Biochemist: The target is a PqqD family protein from Chloroflexota, and the binder is an 82-residue minibinder.

Target sequence: MTQNAMFSGLVIDERGNAVEVSQVGDRACYVVNDDGFHRHIDAEMVDRQVLRFMRGQVEGQRDLAVTSMLDMLGQDDIFTKAAIESSIDNMEDAVGNPIPQDALQWLGMLGFQIVINEQGEVQEINLPAGGIEEE
Starting binder sequence: NKKKIIKRFKKVMKKLADSTEDEKIKKVYKIAAKIGADMLKDFFKEYEDEEDEEFKLKRLLNLLPWILSLIRHRVKQVLKNQ

Here is the predicted structure of the unmutated complex.
Amino acid sequence: MTQNAMFSGLVIDERGNAVEVSQVGDRACYVVNDDGFHRHIDAEMVDRQVLRFMRGQVEGQRDLAVTSMLDMLGQDDIFTKAAIESSIDNMEDAVGNPIPQDALQWLGMLGFQIVINEQGEVQEINLPAGGIEEE
Amino acid sequence: NKKKIIKRFKKVMKKLADSTEDEKIKKVYKIAAKIGADMLKDFFKEYEDEEDEEFKLKRLLNLLPWILSLIRHRVKQVLKNQ
């Protein structure tokens, strides 16, 4: 059983310190420093919370999202629509799939951050100012 | 065809930007067009050698809602701060 951390380099603790990724067996973990004690938190636990939050954003304007995706794909058939709706409903199933390294770099330059506590509970998801390096 | 999808993505972002008079929200969609296009280019480069078209479509369908979620989150932040 192999999994990847989806948001390597984008996770911080509540004090603003970078949270690193470590491999424990075939599982990726976020490593939180709790006053000198290194807590290894299963990356799936954190990543699922983030994906659940992201699904909530799409659900807030589901019809717009589905229409936009159909337009982007250049399709309007009922099978494509069903596939799109299924992907929205099952966004948490993306856990363990790496996003491209260049995309992680772009998100970091935009200031995308996930704040977790020592138990691996997501406290904040930040995307400040719409991209500091747009210029 | 990857170039058509990227072109349509940018067209969708422009349509969303044109649908509002709020200049801060227009800027969100304009930035999203640039960043999302770069993410899509990286996606297609990563799967350039992949022969399984259904697998590529599934991975693309995982990526697009993620991008739209980030855009929606930023729009909501802009609206909240007004």

Every structure and every ranking here comes from computation: a structure prediction model's confidence in the interface stands in for binding, and nothing was measured at the bench. First mutant: D42A/H73M, with position 42 on the binder's helix 2 and 73 on helix 3. Is it a downgrade from the starting design?

Structural biologist: No, a predicted upgrade, and it becomes the incumbent. D42 sits against the target's D102, acid beside acid; A42 still touches D102 without the charge. H73 touches F53 and Q57, and its side chain hydrogen-bonds to the backbone of I125. M73 gives up that bond but reaches F53, M54, Q57 and L127. Removing like charges and adding a flexible nonpolar side chain may both help, but the two mutations aren't separated.

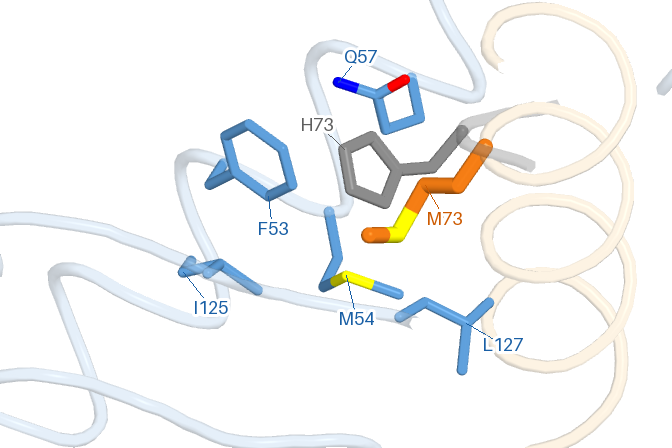
Close-up of H73M, with the old side chain in gray, the new one in orange and target residues F53, M54, Q57, I125 and L127 in blue. Throughout, dashed lines are the polar contacts of just the one model drawn; the text goes by what most predictions agree on, which may be fewer bonds.

Biochemist: True or false: I5E/F9E, both on helix 1, would cost the binder some of its binding to the target.

Structural biologist: True; a large loss is predicted, and the incumbent stays. I5 grazes the target's M72 and L73, while F9 packs against M72. With glutamate at both positions, the model can't place either residue reliably. Acids probably suit this nonpolar patch poorly, though the pair doesn't show which one does the damage.

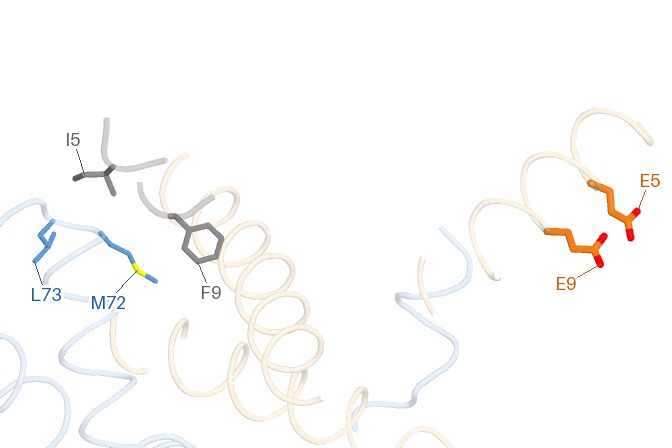
I5E and F9E laid onto the earlier design's pose, near target residues M72 and L73.

Biochemist: Is I5L/A42L, one mutation on helix 1 and one on helix 2, likely to make the binder stickier toward the target?

Structural biologist: No, predicted stickiness is about unchanged, so the incumbent stays. L5 makes fuller contact with M72 and L73, and L42 adds A103 to the D102 contact. Elsewhere, binder residues I35, E46 and R59 lose their contacts with I132, P100 and N97. Those gains and losses may simply offset each other.

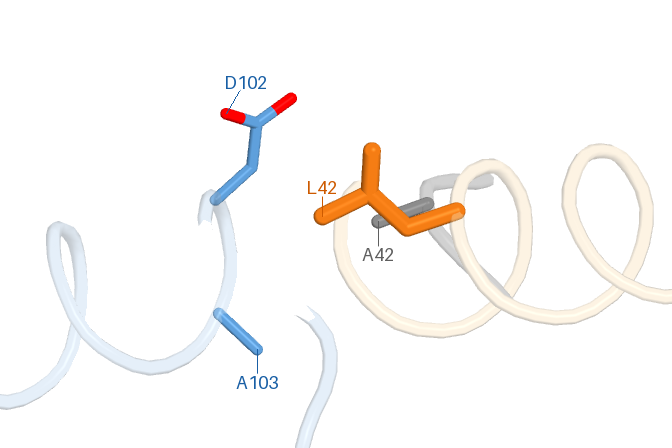
Close-up of A42L beside target residues D102 and A103.

Biochemist: Next is L70K, on helix 3. Downgrade or not?

Structural biologist: Yes, a severe one by prediction; the incumbent stays. L70 packs among M54, L107 and F112 of the target. K70 has no reliable modelled position there. A charged amine is probably costly to bury among nonpolar side chains, and this mutation was tried alone, so the loss belongs to it.

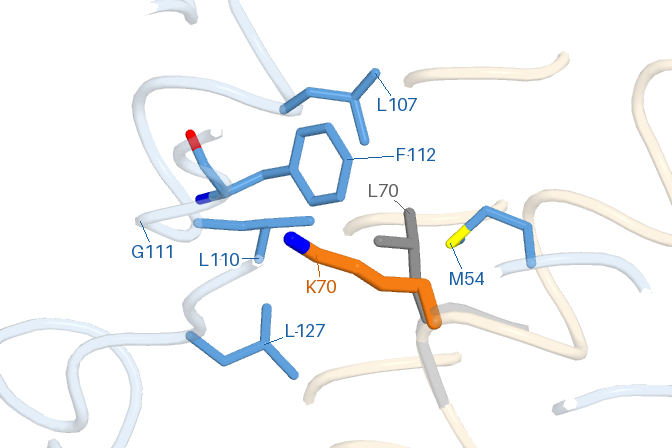
Close-up of L70K with target residues M54, L107, L110, G111, F112 and L127.

Biochemist: True or false: M73V/R74F, neighbors on helix 3, would cost the binder some binding.

Structural biologist: True, some binding is predicted to be lost, and the incumbent stays. V73 keeps F53, Q57 and L127 but no longer touches M54. F74 keeps L127 and loses A129. Valine's shorter side chain may explain the narrower reach at 73; how much each mutation contributes is unknown.

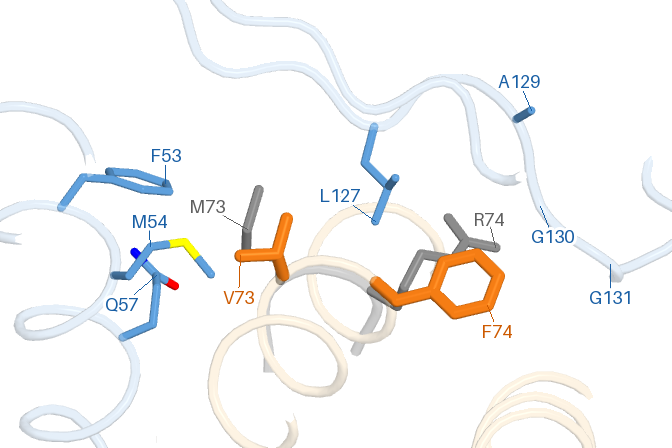
Close-up of M73V and R74F with target residues F53, M54, Q57, L127, A129, G130 and G131.

Biochemist: Is W66I, also on helix 3, likely to make the binder stickier?

Structural biologist: Yes, likely stickier by prediction, and this mutant becomes the incumbent. W66 packs on F7, M54 and F112; I66 touches only L51 and M54. Two hydrogen bonds also go, one from the L61 backbone to S87 and one from the S69 side chain to the M54 backbone. The contact list therefore doesn't explain the gain. Perhaps a smaller nonpolar side chain simply fits better.

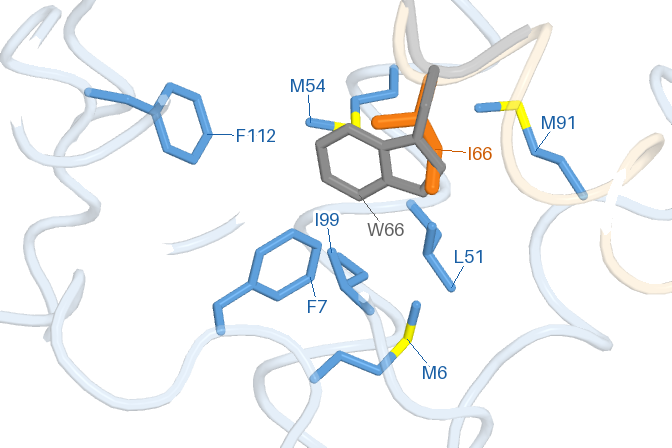
Close-up of W66I with target residues M6, F7, L51, M54, M91, I99 and F112.

Biochemist: Consider L64R, near the start of helix 3. Should it count as a downgrade from the incumbent?

Structural biologist: Yes, a steep predicted downgrade; the incumbent stays. L64 packs on the target's M69 and M72, and R64 has no dependable place in the model. A likely reason is that arginine's charge is poorly served between two methionines.

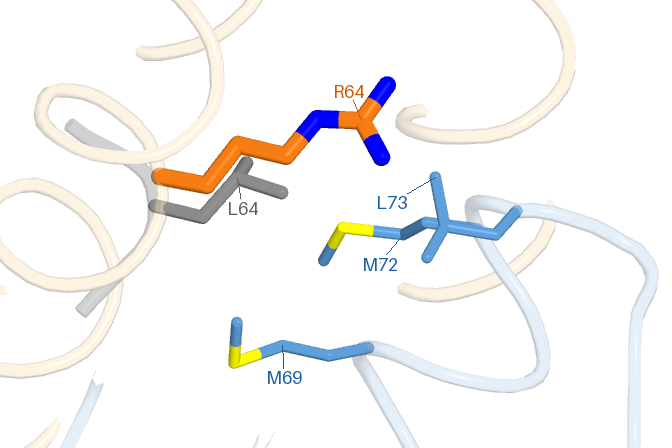
Close-up of L64R with target residues M69, M72 and L73.

Biochemist: True or false: I66T would cost the binder some binding.

Structural biologist: True, a loss is predicted, and the incumbent stays. T66 keeps M54 but loses L51. S69 regains its side-chain hydrogen bond to the M54 backbone, yet that doesn't rescue the mutant. Threonine is smaller than isoleucine and carries a hydroxyl, so this spot seems to favor a side chain that is fully nonpolar as well as modest in size.

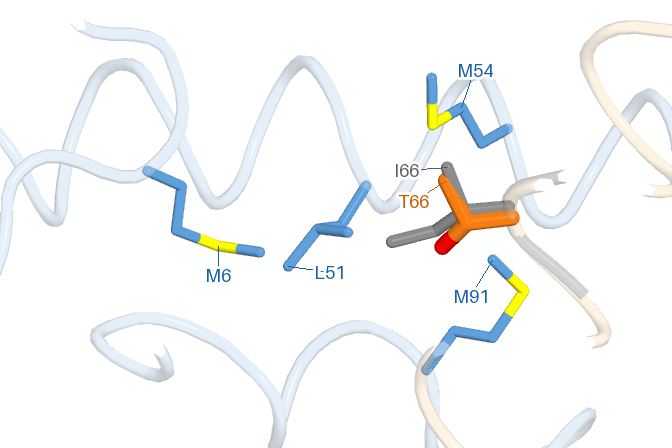
Close-up of I66T with target residues M6, L51, M54 and M91.

Biochemist: Is V12A, in the middle of helix 1, likely to make the binder stickier?

Structural biologist: No, likely less sticky in the model's view, so the incumbent stays. V12 packs on S68, D71 and M72, whereas A12 holds no steady contact with the target. Alanine is probably too short to fill the space.

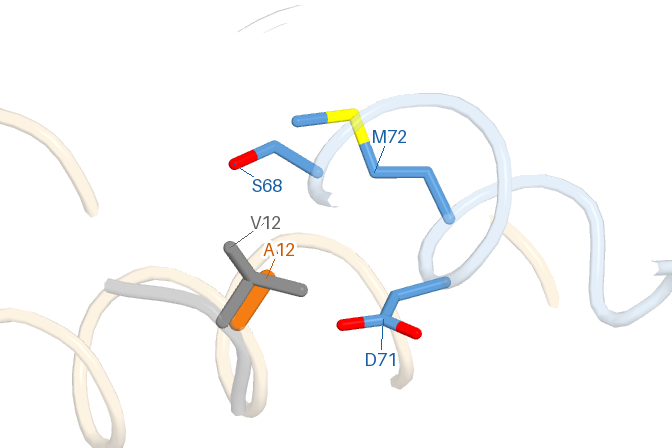
Close-up of V12A with target residues S68, D71 and M72.

Biochemist: R72Q, on helix 3, removes a positive charge. Is it a downgrade?

Structural biologist: No, essentially a lateral move by prediction; the incumbent stays. Q72 touches the same target residues as R72, namely Q57 and Q61. Binder residue K15 loses its salt bridge with D71, with no clear predicted penalty. Against two glutamines, a neutral polar side chain seems to serve about as well as a charged one.

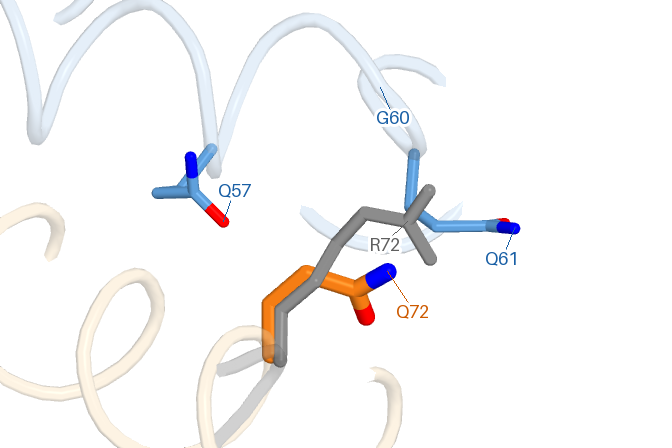
Close-up of R72Q with target residues Q57, G60 and Q61.

Biochemist: True or false: L68Y/R74K, both on helix 3, would cost the binder some binding.

Structural biologist: True, binding is predicted to drop, and the incumbent stays. Y68 keeps M69 but trades A65 for S68. R74 uses its side chain to hydrogen-bond to the backbones of L127 and P128, and also packs on L127 and A129; K74 keeps only the L127 packing. Lysine preserves the charge but has fewer hydrogen-bonding groups, which may matter, although Y68 could be equally to blame.

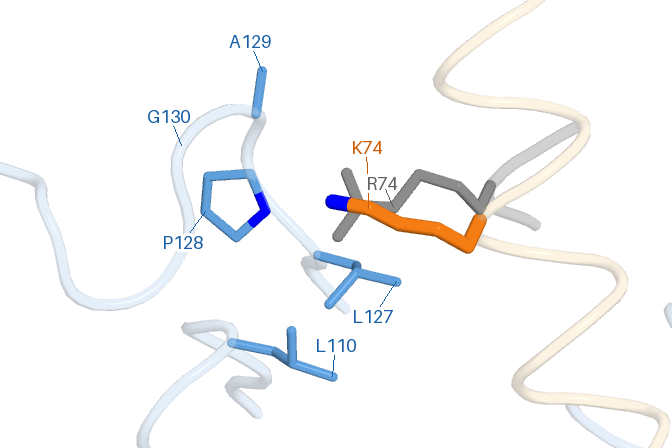
Close-up of R74K with target residues L110, L127, P128, A129 and G130.

Biochemist: Is S69Y, again on helix 3, likely to make the binder stickier?

Structural biologist: No, likely far less sticky by prediction; the incumbent stays. Y69 actually adds F53 to the M54 and Q57 contacts of S69. Meanwhile M73 loses F53, and L16 on helix 1 loses L64. Tyrosine's bulk may be crowding its surroundings, so an extra contact at one residue doesn't guarantee a better interface.

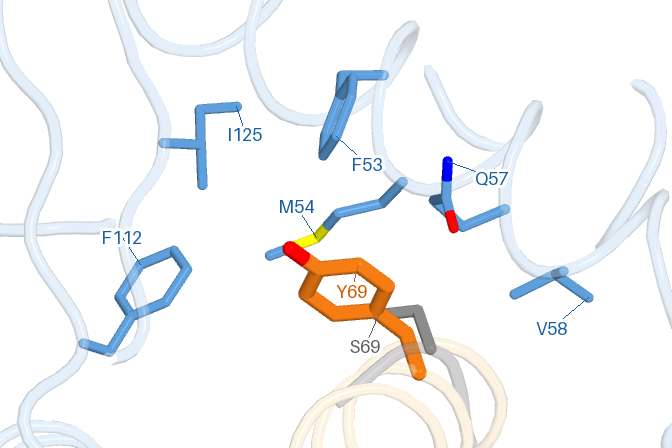
Close-up of S69Y with target residues F53, M54, Q57, V58, F112 and I125.

Biochemist: F9E/S69L puts an acid on helix 1 and a larger nonpolar side chain on helix 3. Downgrade?

Structural biologist: Yes, a large predicted downgrade, and the incumbent stays. E9 still touches M72, and L69 still touches M54 and Q57, so the direct contacts don't explain the drop. Nearby, I66 loses L51 and M73 loses Q57. An acid against methionine is one plausible problem, but the pair can't assign blame.

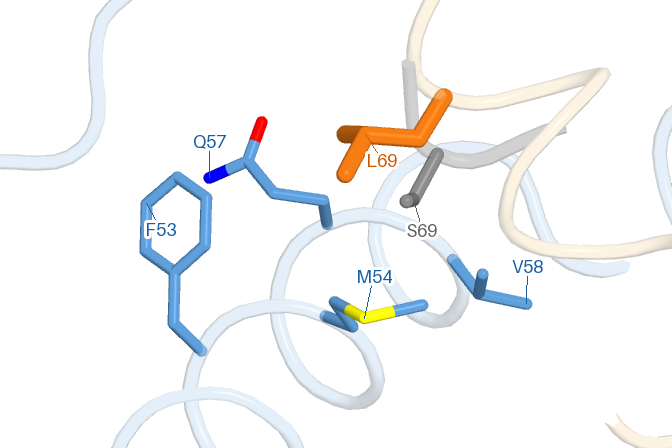
Close-up of S69L with target residues F53, M54, Q57 and V58.

Biochemist: True or false: R8M/L60K, on helices 1 and 3, would cost the binder some binding.

Structural biologist: True, and the predicted cost is large; the incumbent stays. R8 packs on D71, M72, L73 and G74, and its side chain hydrogen-bonds to the L73 backbone. M8 keeps only D71 and M72. Position 60 just grazes L73 before and after. Methionine can't replace arginine's charge beside D71, a plausible reason, though L60K isn't cleared.

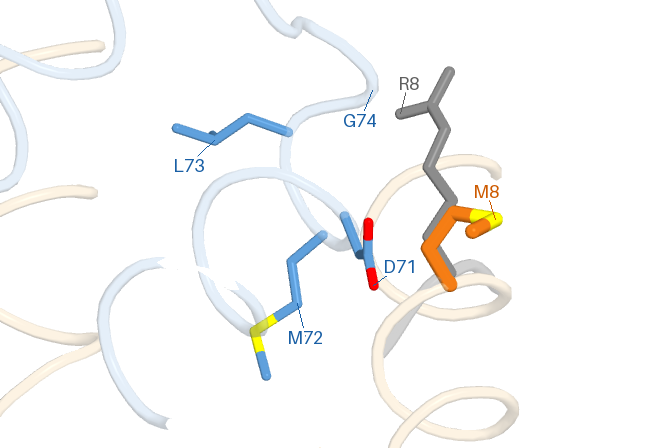
Close-up of R8M with target residues D71, M72, L73 and G74.

Biochemist: Is I31R, on helix 2, likely to make the binder stickier?

Structural biologist: No, predicted stickiness is likely unchanged, and the incumbent stays. I31 has only a slight contact with I132, and R31 an equally slight one with L110. With so little contact either way, the side chain probably matters little here.

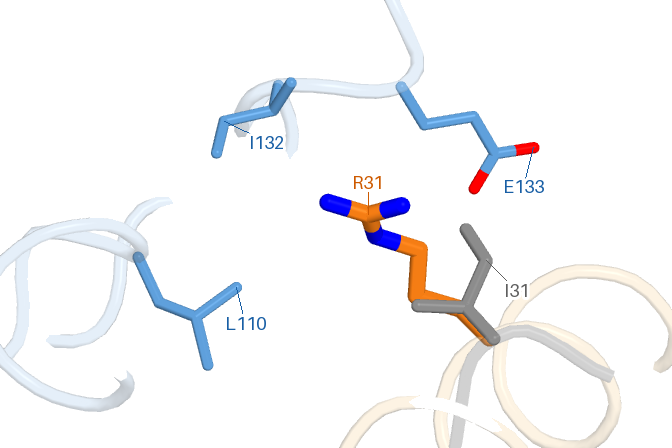
Close-up of I31R with target residues L110, I132 and E133.

Biochemist: S69V/R72V places two valines on helix 3. Is that mutant a downgrade?

Structural biologist: Yes, a predicted downgrade; the incumbent stays. V69 keeps M54 and Q57 and adds V58, while V72 keeps Q61 but loses Q57. I66 also loses L51, and M73 loses Q57. Valine can't offer the glutamines a polar partner, which may count against it at 72, but the two mutations remain entangled.

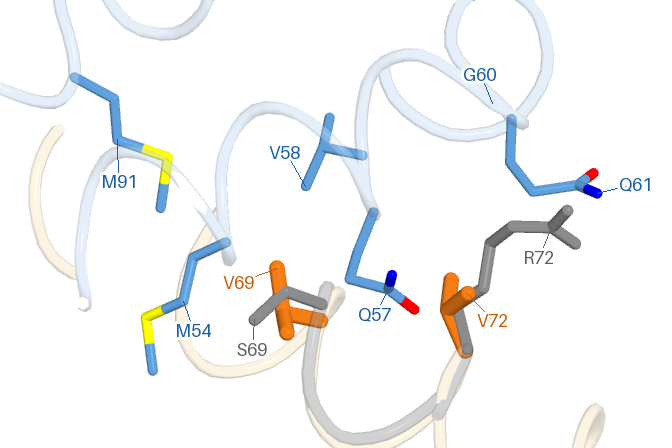
Close-up of S69V and R72V with target residues M54, Q57, V58, G60, Q61 and M91.

Biochemist: True or false: D38M/L70V, on helices 2 and 3, would cost the binder some binding.

Structural biologist: False; it gains predicted binding and becomes the incumbent. M38 packs on W106, as D38 does, and V70 keeps all three of L70's contacts: L107, F112 and L127. Swapping an acid for a nonpolar side chain beside tryptophan is a plausible source of the gain, but L70V came along with it, so the credit stays shared.

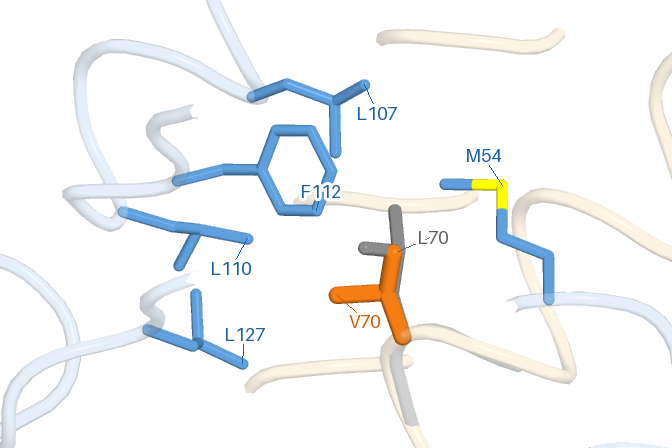
Close-up of L70V with target residues M54, L107, L110, F112 and L127.

Biochemist: Is L16G, on helix 1, likely to make the binder stickier?

Structural biologist: No, likely about as sticky as before, by prediction, so the incumbent stays. L16 packs on L64, and G16 has no side chain to do so. Losing that contact barely registers, which suggests it contributes little to the predicted interface.

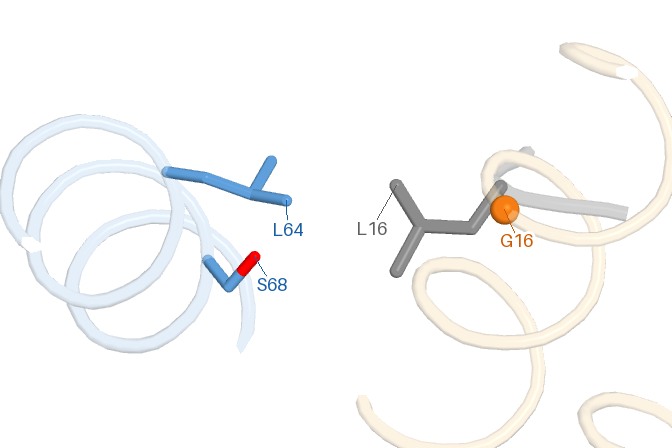
Close-up of L16G with target residues L64 and S68.

Biochemist: Which design stands at the end, then?

Structural biologist: The D38M/L70V mutant, which also carries D42A, H73M and W66I. It is predicted to be far better than the starting design, with a confidently modelled interface.

Final binder sequence: NKKKIIKRFKKVMKKLADSTEDEKIKKVYKIAAKIGAMMLKAFFKEYEDEEDEEFKLKRLLNLLPIILSVIRMRVKQVLKNQ

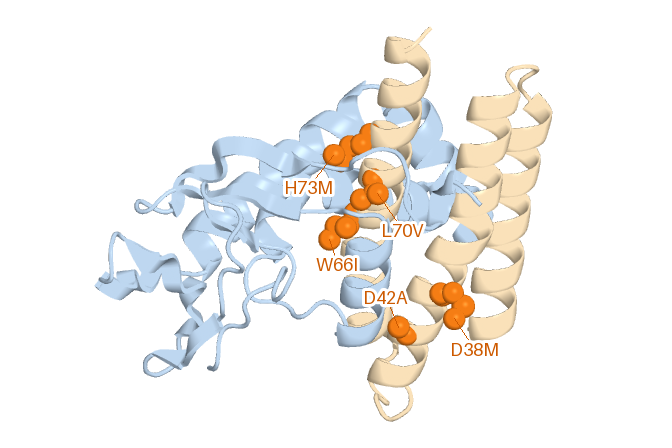
The whole final complex, target in pale blue and binder in pale orange, with the side chains that differ from the start shown as orange spheres.

Biochemist: So what does this target want from a binder?

Structural biologist: The predictions favor a nonpolar face on helix 3. Keep leucine at 64, facing M69 and M72, and a nonpolar side chain at 70, facing L107, F112 and L127; a positive charge at either is predicted to be ruinous. At 66, isoleucine is favored over both tryptophan and threonine. Methionine at 73 looks good beside F53 and L127, though it was only tested alongside other mutations.

Keep 69 small: tyrosine fails alone, while leucine and valine fail only in company. Arginine at 74 seems worth keeping for its hydrogen bonds to the target's backbone, with the same caveat about paired mutations. Position 72 accepts arginine or glutamine.

On helix 1, valine at 12 fills space that alanine leaves empty. Arginine at 8 probably matters near D71, and acids at 9 are best avoided near M72, but neither point was isolated. On helix 2, the predictions lean toward methionine at 38 against W106 and an uncharged residue at 42 beside D102, again from paired mutations. Positions 16 and 31 look tolerant, so they are the freer places to make changes for other reasons.